# Tuning a nanobody against a DUF1801 protein

The target is a DUF1801 domain-containing protein from Spirochaetia.

Target sequence: MKSLKSEIPDTTKKSIQEASAGIQKNLHKLRELVLEVASDPDIGGVEETLKWNAPSFIARSGKGTTLRLEHKESSFFLRVHCQSRVVDRFRTAGHPDFEFDGTRGLQFSATETLKGKDRIQGIKDFIRLALTYHSWK

The site spans loops, strands and helices. It includes the aromatic W52, the positively charged K51, R68 and R104, and a stretch from H81 to S84.

Starting nanobody: EVQLVESGGGLVQPGGSLRLSCAASGRTFSVSEYGWFRQAPGQEREFVALIDVRTGLTDYSDSAKGRFTISRDNAKNTVYLQMNSLKPEDTGVYFCAAQVADEPATIYWGQGTQVTVSS

Backbone model:
Amino acid sequence: MKSLKSEIPDTTKKSIQEASAGIQKNLHKLRELVLEVASDPDIGGVEETLKWNAPSFIARSGKGTTLRLEHKESSFFLRVHCQSRVVDRFRTAGHPDFEFDGTRGLQFSATETLKGKDRIQGIKDFIRLALTYHSWK
Amino acid sequence: EVQLVESGGGLVQPGGSLRLSCAASGRTFSVSEYGWFRQAPGQEREFVALIDVRTGLTDYSDSAKGRFTISRDNAKNTVYLQMNSLKPEDTGVYFCAAQVADEPATIYWGQGTQVTVSS
Repeated sequence: MKSLKSEIPDTTKKSIQEASAGIQKNLHKLRELVLEVASDPDIGGVEETLKWNAPSFIARSGKGTTLRLEHKESSFFLRVHCQSRVVDRFRTAGHPDFEFDGTRGLQFSATETLKGKDRIQGIKDFIRLALTYHSWK
Repeated sequence: EVQLVESGGGLVQPGGSLRLSCAASGRTFSVSEYGWFRQAPGQEREFVALIDVRTGLTDYSDSAKGRFTISRDNAKNTVYLQMNSLKPEDTGVYFCAAQVADEPATIYWGQGTQVTVSS
């Protein structure tokens, strides 16, 4: 029986390996932030899988909506279903300095190093909205 | 183990509408999301719409949002794509797809149905 703890699934690892080296580092960092937020007992961890070839996360509590890690040649993304309105909720909370892919998620430049207290907290706030979707929707 | 059969494609004038159907059979209880994708000649297959089976939440590409609606009929195990205000750039082969969440995660594809938008 394979543990559902924080061990990265082989398929997720292979999906991330398809990105350029700089984006791979950033996708691993985003995954770590998802796991950090999900460690909150109210969320109770995440189920990790692939959806449409992208690493995908949903809270084990059942209170969240699907969060995906996606990438393109020059960008990487934290994505949600646009109908979830997670992006809309995040924007009304006053998080400056984020780029968006419409209402489908956060967009980052491939060259960004994800660091800085406010930057990391903003990313975590977005993740929390997705993982606690049914608590605020 | 999931079979998908699309129908409803055809030739339509700009501004017209089409409704695509995708009949799903086999181990459909294992499907976590259904989707529609399209491919124009010489282009990569592109995302059009998704529907999450558990939550019913939908997602659309920028080009589809506001014009296309994905829906599902539980009783018929059928996924639909209602396409309104069709444009010549919507021309292509439309594929239904099913994302199974088993280990390993697998995508099943239909054979596709041709949609042609031309005067």

Initially, binder residues E33, F37, L50, A97, Q99 and I107 surround target W52, while CDR2 residues 57 to 59 lie along target H81 to S84. Numbering runs sequentially along each chain and follows no antibody scheme. All structures and mutation effects here come from computer predictions, with nothing measured.

## Q99N

Shortening this CDR3 glutamine is predicted to strengthen binding. Both amides rest against target K51 and W52 and hydrogen-bond to the W52 backbone, so the contacts leave the gain unexplained. This variant becomes the running best.

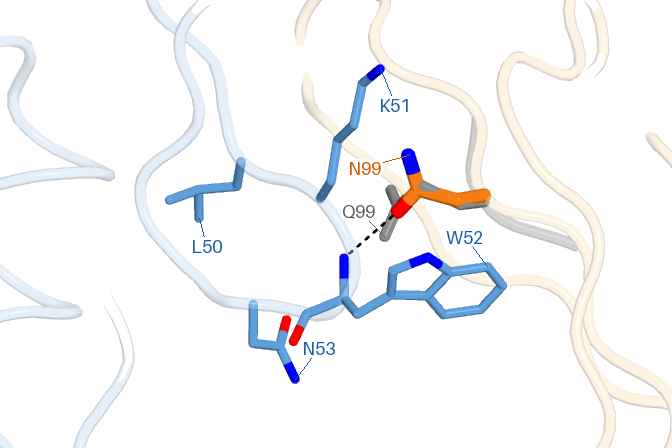
Q99N beside target K51 and W52, with the old side chain gray, the new one orange and target residues blue. Each close-up shows one of several predicted models, with close polar atoms joined by dashes; the discussion ignores those that don't recur across predictions.

## Y34F + I107W

This pair is predicted to weaken binding sharply and is dropped. Binder residue 34 only grazes target W52 either way, while the tryptophan at 107 keeps isoleucine's contact with W52 and also reaches target N53. Its bulk may be awkward, but neither mutation is tested alone.

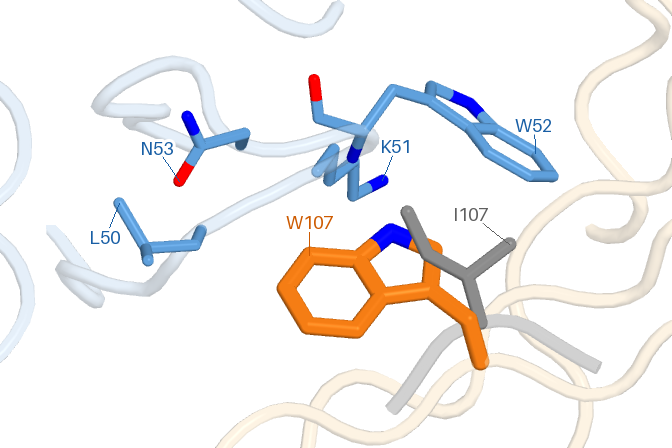
I107W near target W52 and N53.

## A97Q

Predicted binding is much weaker with glutamine here. The binder's alanine sits against target W52, whereas the variant cannot be placed reliably on the target. A longer, polar side chain probably lacks room beside the ring, and A97 stays.

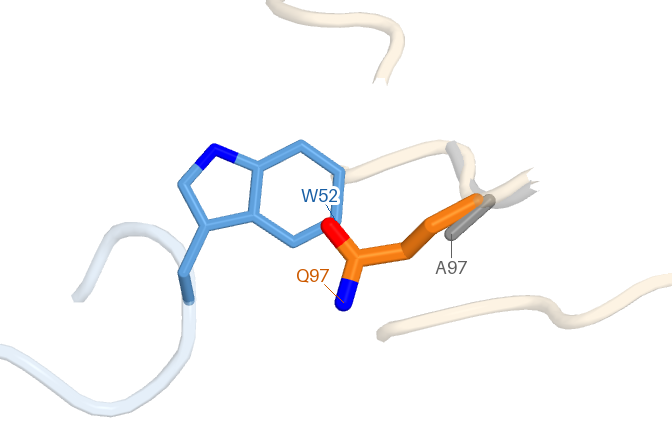
A97Q laid onto the earlier design's pose, beside target W52.

## T58L

Leucine leaves predicted binding about the same. The binder backbone keeps its hydrogen bonds to target Q83, while the side chain trades a hydrogen bond for packing against that residue. Threonine's hydroxyl therefore looks replaceable, though the running best is unchanged.

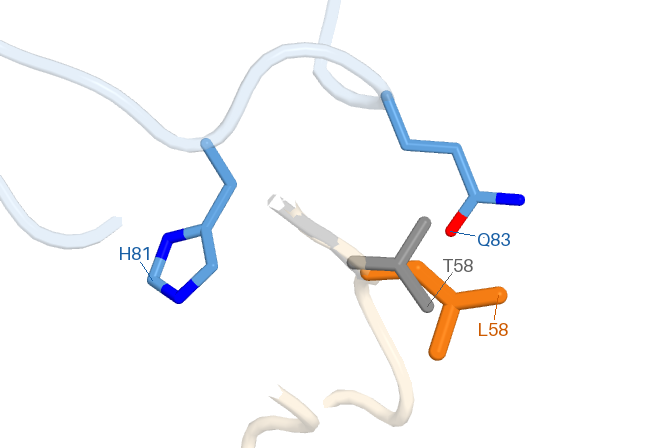
T58L alongside target H81 and Q83.

## D52S

This CDR2 mutation is predicted to weaken binding. The binder's aspartate forms a salt bridge with target K51, whereas the neutral serine merely brushes target H81. Losing the charge pair is the likely cost, and aspartate remains.

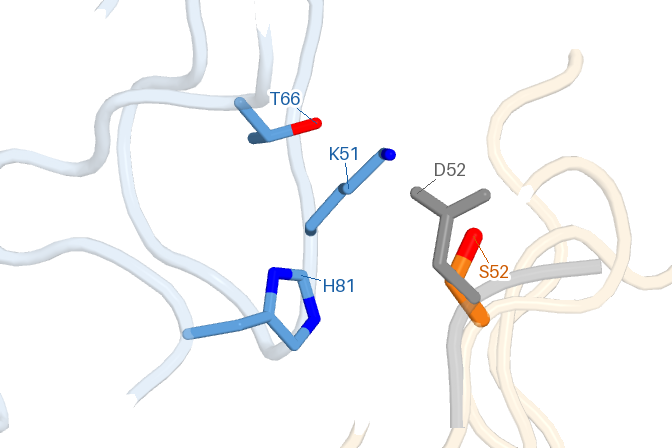
D52S with target K51, T66 and H81.

## T58A

Alanine at 58 is predicted to strengthen binding and joins the running best. It preserves the backbone hydrogen bonds to target Q83, and its methyl group packs where threonine made a hydrogen bond. Elsewhere, binder E33 gains a salt bridge to target K51. Since leucine also packs against Q83 without benefit, the gain may be indirect.

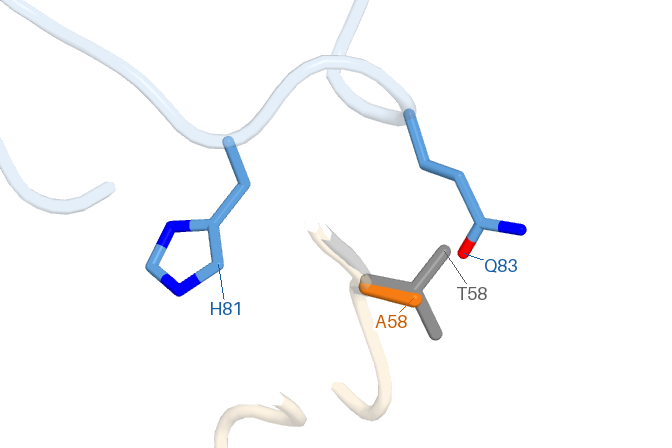
T58A alongside target H81 and Q83.

## P104D

Predicted binding hardly moves with this CDR3 mutation. Neither proline nor aspartate makes lasting contact with the target, which may explain why such different chemistry is tolerated. Proline is retained.

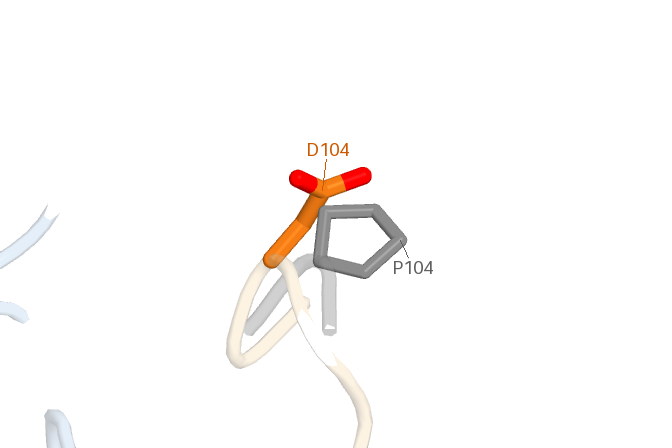
P104D, with no target residue close enough to draw.

## S30R + V100A

Together, these mutations are predicted to strengthen binding, and both are carried forward. One adds positive charge to CDR1 and the other trims a CDR3 side chain. Neither position consistently touches the target before or after, so the contacts reveal neither the reason nor which mutation matters.

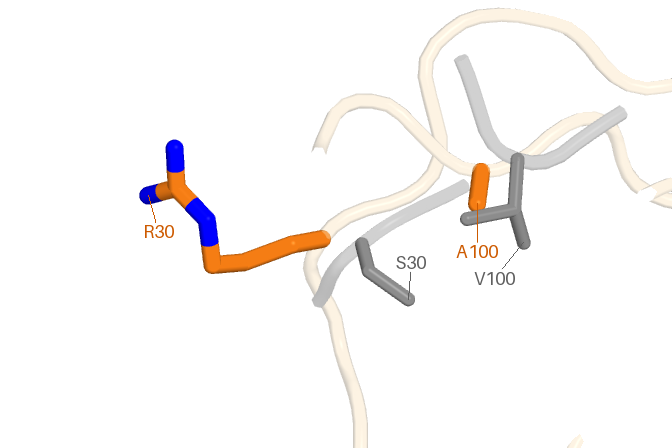
S30R + V100A, with no target residue near enough to show.

## G35V + E103D

Modelled binding weakens greatly, and the pair is discarded. Valine presses against target W52, which glycine only skims, and the shorter acid at binder position 103 loses a hydrogen bond to target T49. Binder E33 also loses its salt bridge to target K51 and hydrogen bond to H81. New packing appears elsewhere, but apparently does not compensate.

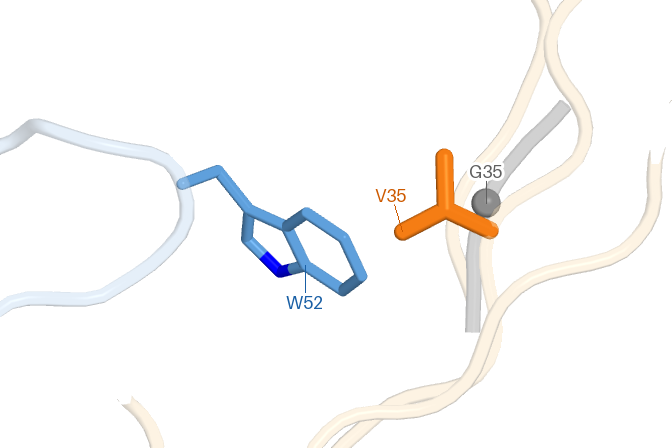
G35V next to target W52.

## D52A + A58T

This combination is predicted to weaken binding and is not kept. Alanine at binder position 52 gives up the salt bridge to target K51 and most contact with H81. Threonine restores its hydrogen bond to target Q83, but binder E33 loses its own bridge to K51. Both mutations may contribute, given the earlier single changes.

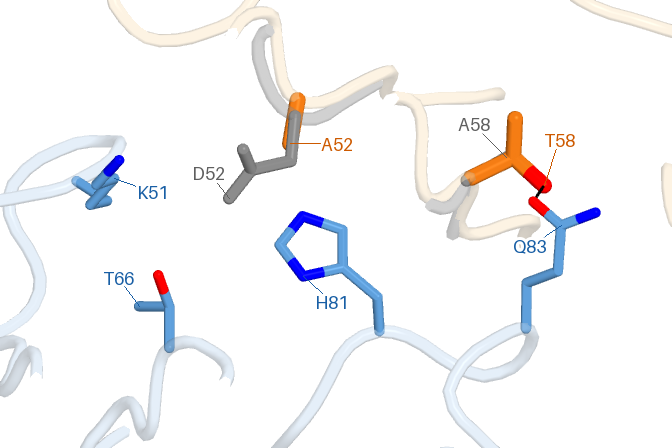
D52A + A58T with target K51, H81 and Q83.

## G35I

On its own, isoleucine at 35 is predicted to weaken binding severely. It packs against target W52 as glycine scarcely does, but binder F37 and L50 lose their hold on that ring. The added bulk seems to displace the tryptophan from its seat, so glycine stays.

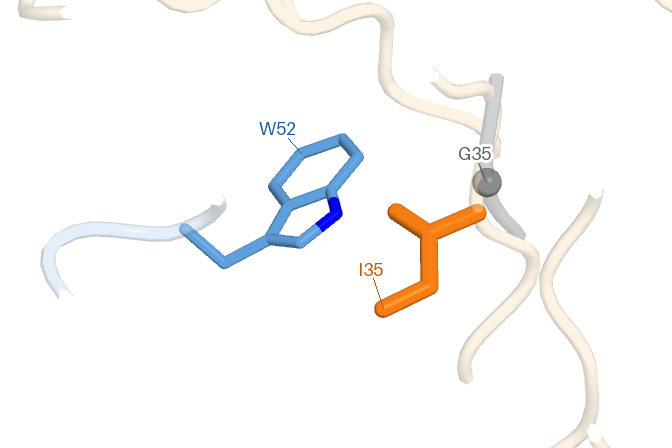
G35I next to target W52.

## Y34F + L57I

Predicted binding is essentially unchanged, and so is the running best. Isoleucine keeps leucine's contacts with target Q83, S84 and Y133 but loses H81, while binder Y60 gains packing against target C82 and Q83. Binder residue 34 still only grazes target W52. Tolerance of Y34F here points toward I107W as the earlier problem, without proving it.

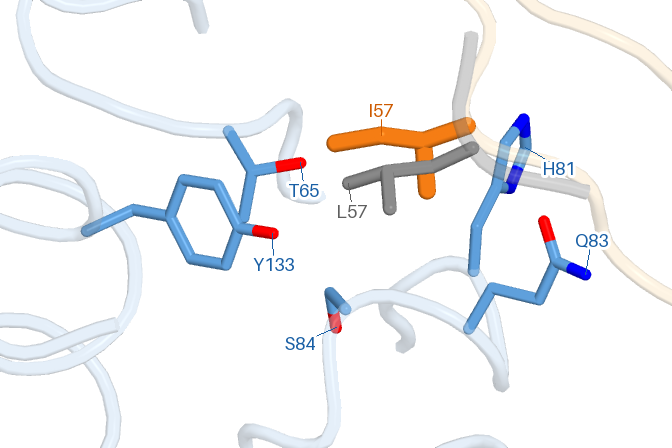
L57I among target H81, Q83, S84 and Y133.

## A58N

Asparagine is expected to weaken binding, so alanine remains. The backbone hydrogen bonds and packing with target Q83 persist, but binder E33 loses its packing and salt bridge with target K51. Again, position 58 may act through another part of the interface.

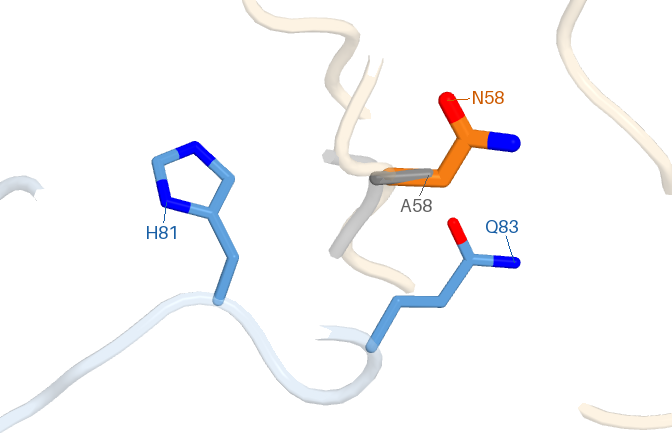
A58N alongside target H81 and Q83.

## D59Y + E103L

Replacing both acids is predicted to weaken binding drastically, and neither mutation is adopted. In the running best, D59 forms salt bridges with target R68 and R104 and hydrogen-bonds to the C82 backbone, while binder E103 hydrogen-bonds to target T49. The variant yields no trustworthy arrangement to inspect. Losing D59's network is a plausible cause, though it is not isolated.

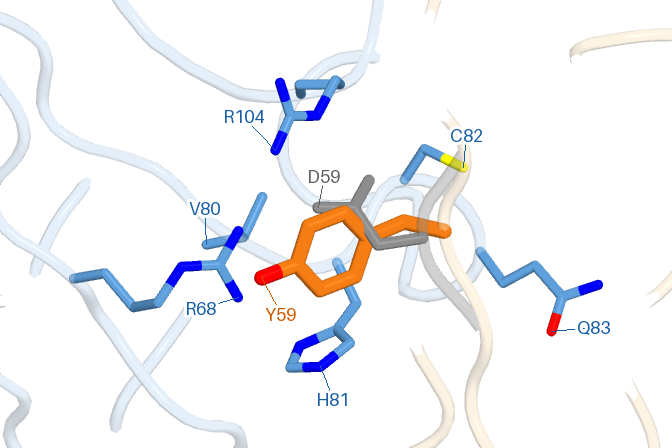
D59Y laid onto the earlier design's pose, near target R68, H81, C82 and R104.

## E103P + A105G

These CDR3 mutations make little difference to predicted binding and are left behind. Proline loses the hydrogen bond to target T49, and glycine reduces alanine's packing against target L50 to a glancing touch. Those contacts appear dispensable, which adds to the suspicion of D59Y in the previous variant.

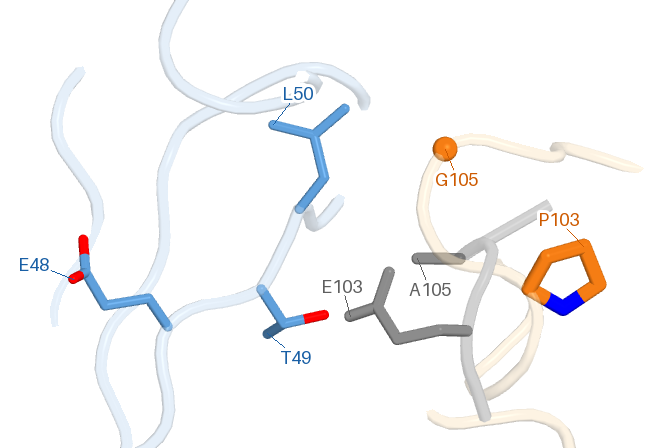
E103P + A105G near target E48, T49 and L50.

## G35L

Leucine at 35 is predicted to weaken binding markedly and is rejected. Glycine lies just within reach of target W52, but the variant has no dependable placement. Crowding of the ring would fit the isoleucine result.

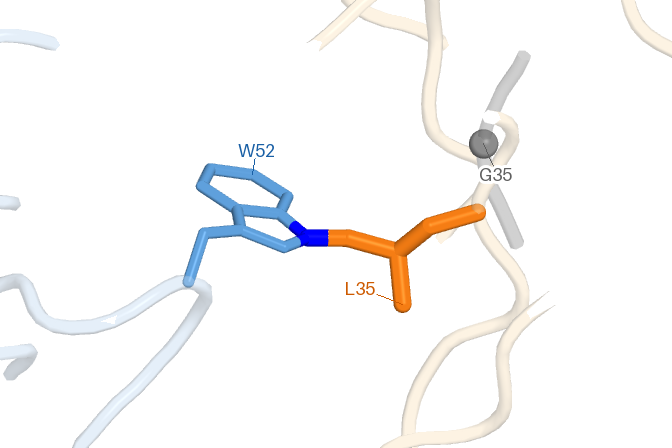
G35L next to target W52.

## D52V

Computed binding becomes far weaker with valine, so aspartate stays. Valine still touches target H81 but cannot form the salt bridge to K51, and binder L57 loses its contact with H81. Every replacement tried at 52 removes the charge; a branched, nonpolar group may add a further penalty in these polar surroundings.

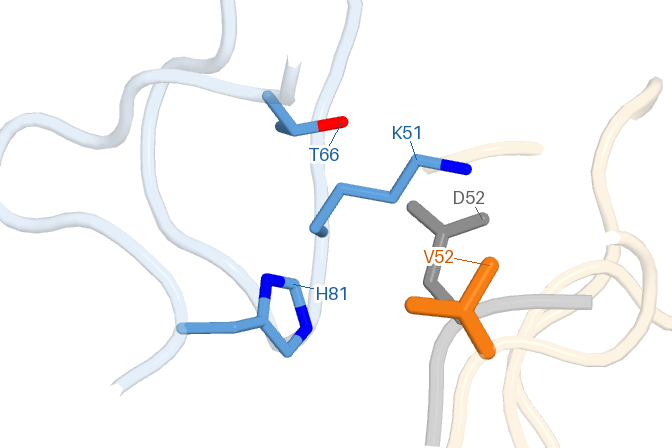
D52V with target K51, T66 and H81.

## G35A + L57Y

This variant is predicted to weaken binding by a wide margin and is set aside. Alanine makes firmer contact than glycine with target W52, while binder L50 loses contact with that ring. Tyrosine retains leucine's partners and adds target T65 and W136. Either mutation could be responsible, although the change around W52 echoes G35I.

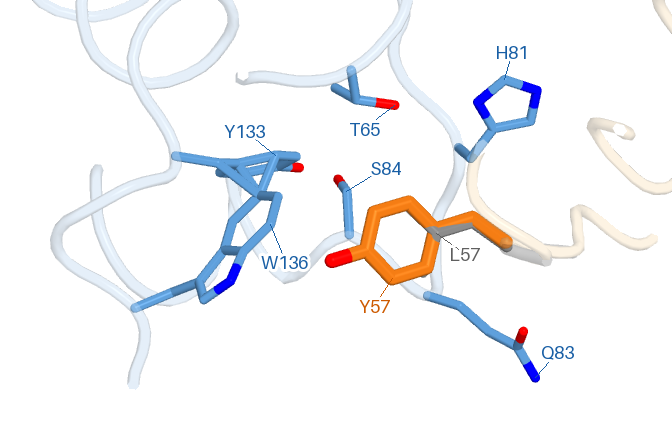
L57Y among target T65, H81, Q83, Y133 and W136.

## Q99N + T58A + S30R + V100A

The best design overall carries these four mutations. It is predicted to bind far more strongly than the starting nanobody, and its interface is modelled with confidence.

Final sequence: EVQLVESGGGLVQPGGSLRLSCAASGRTFRVSEYGWFRQAPGQEREFVALIDVRTGLADYSDSAKGRFTISRDNAKNTVYLQMNSLKPEDTGVYFCAANAADEPATIYWGQGTQVTVSS

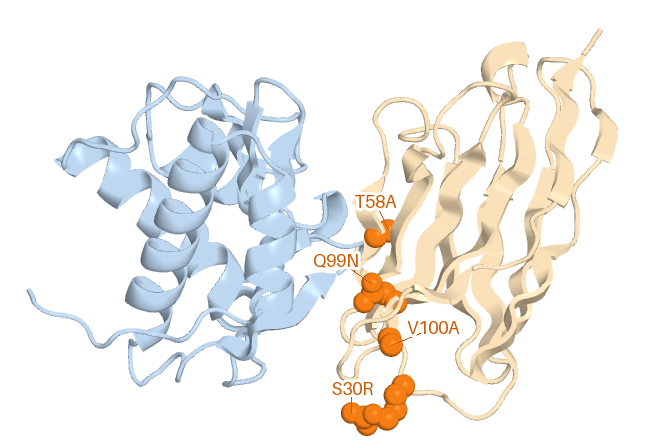
The whole final complex, with the target pale blue, the binder pale orange and side chains that differ from the start as orange spheres.

## What this target wants

The predictions favor an uncrowded pocket for target W52, lined by binder E33, F37, L50, A97, N99 and I107. Glycine is preferred at 35, alanine over glutamine at 97, and asparagine over glutamine at 99. Every variant adding bulk at 35, 97 or 107 fares much worse, even when it gains contacts.

They also favor acidic side chains facing the target's positive charges: binder E33 and D52 at target K51, and binder D59 at target R68 and R104. The evidence is most direct for D52.

Along target Q83, the binder backbone supplies hydrogen bonds, and alanine is the best residue tried at 58, with leucine or possibly isoleucine at 57. Binder R30 and A100 are favored as a pair for unclear reasons, while positions 103 to 105 tolerate some change. The main things to avoid are filling the tryptophan's pocket and removing the acids that form salt bridges.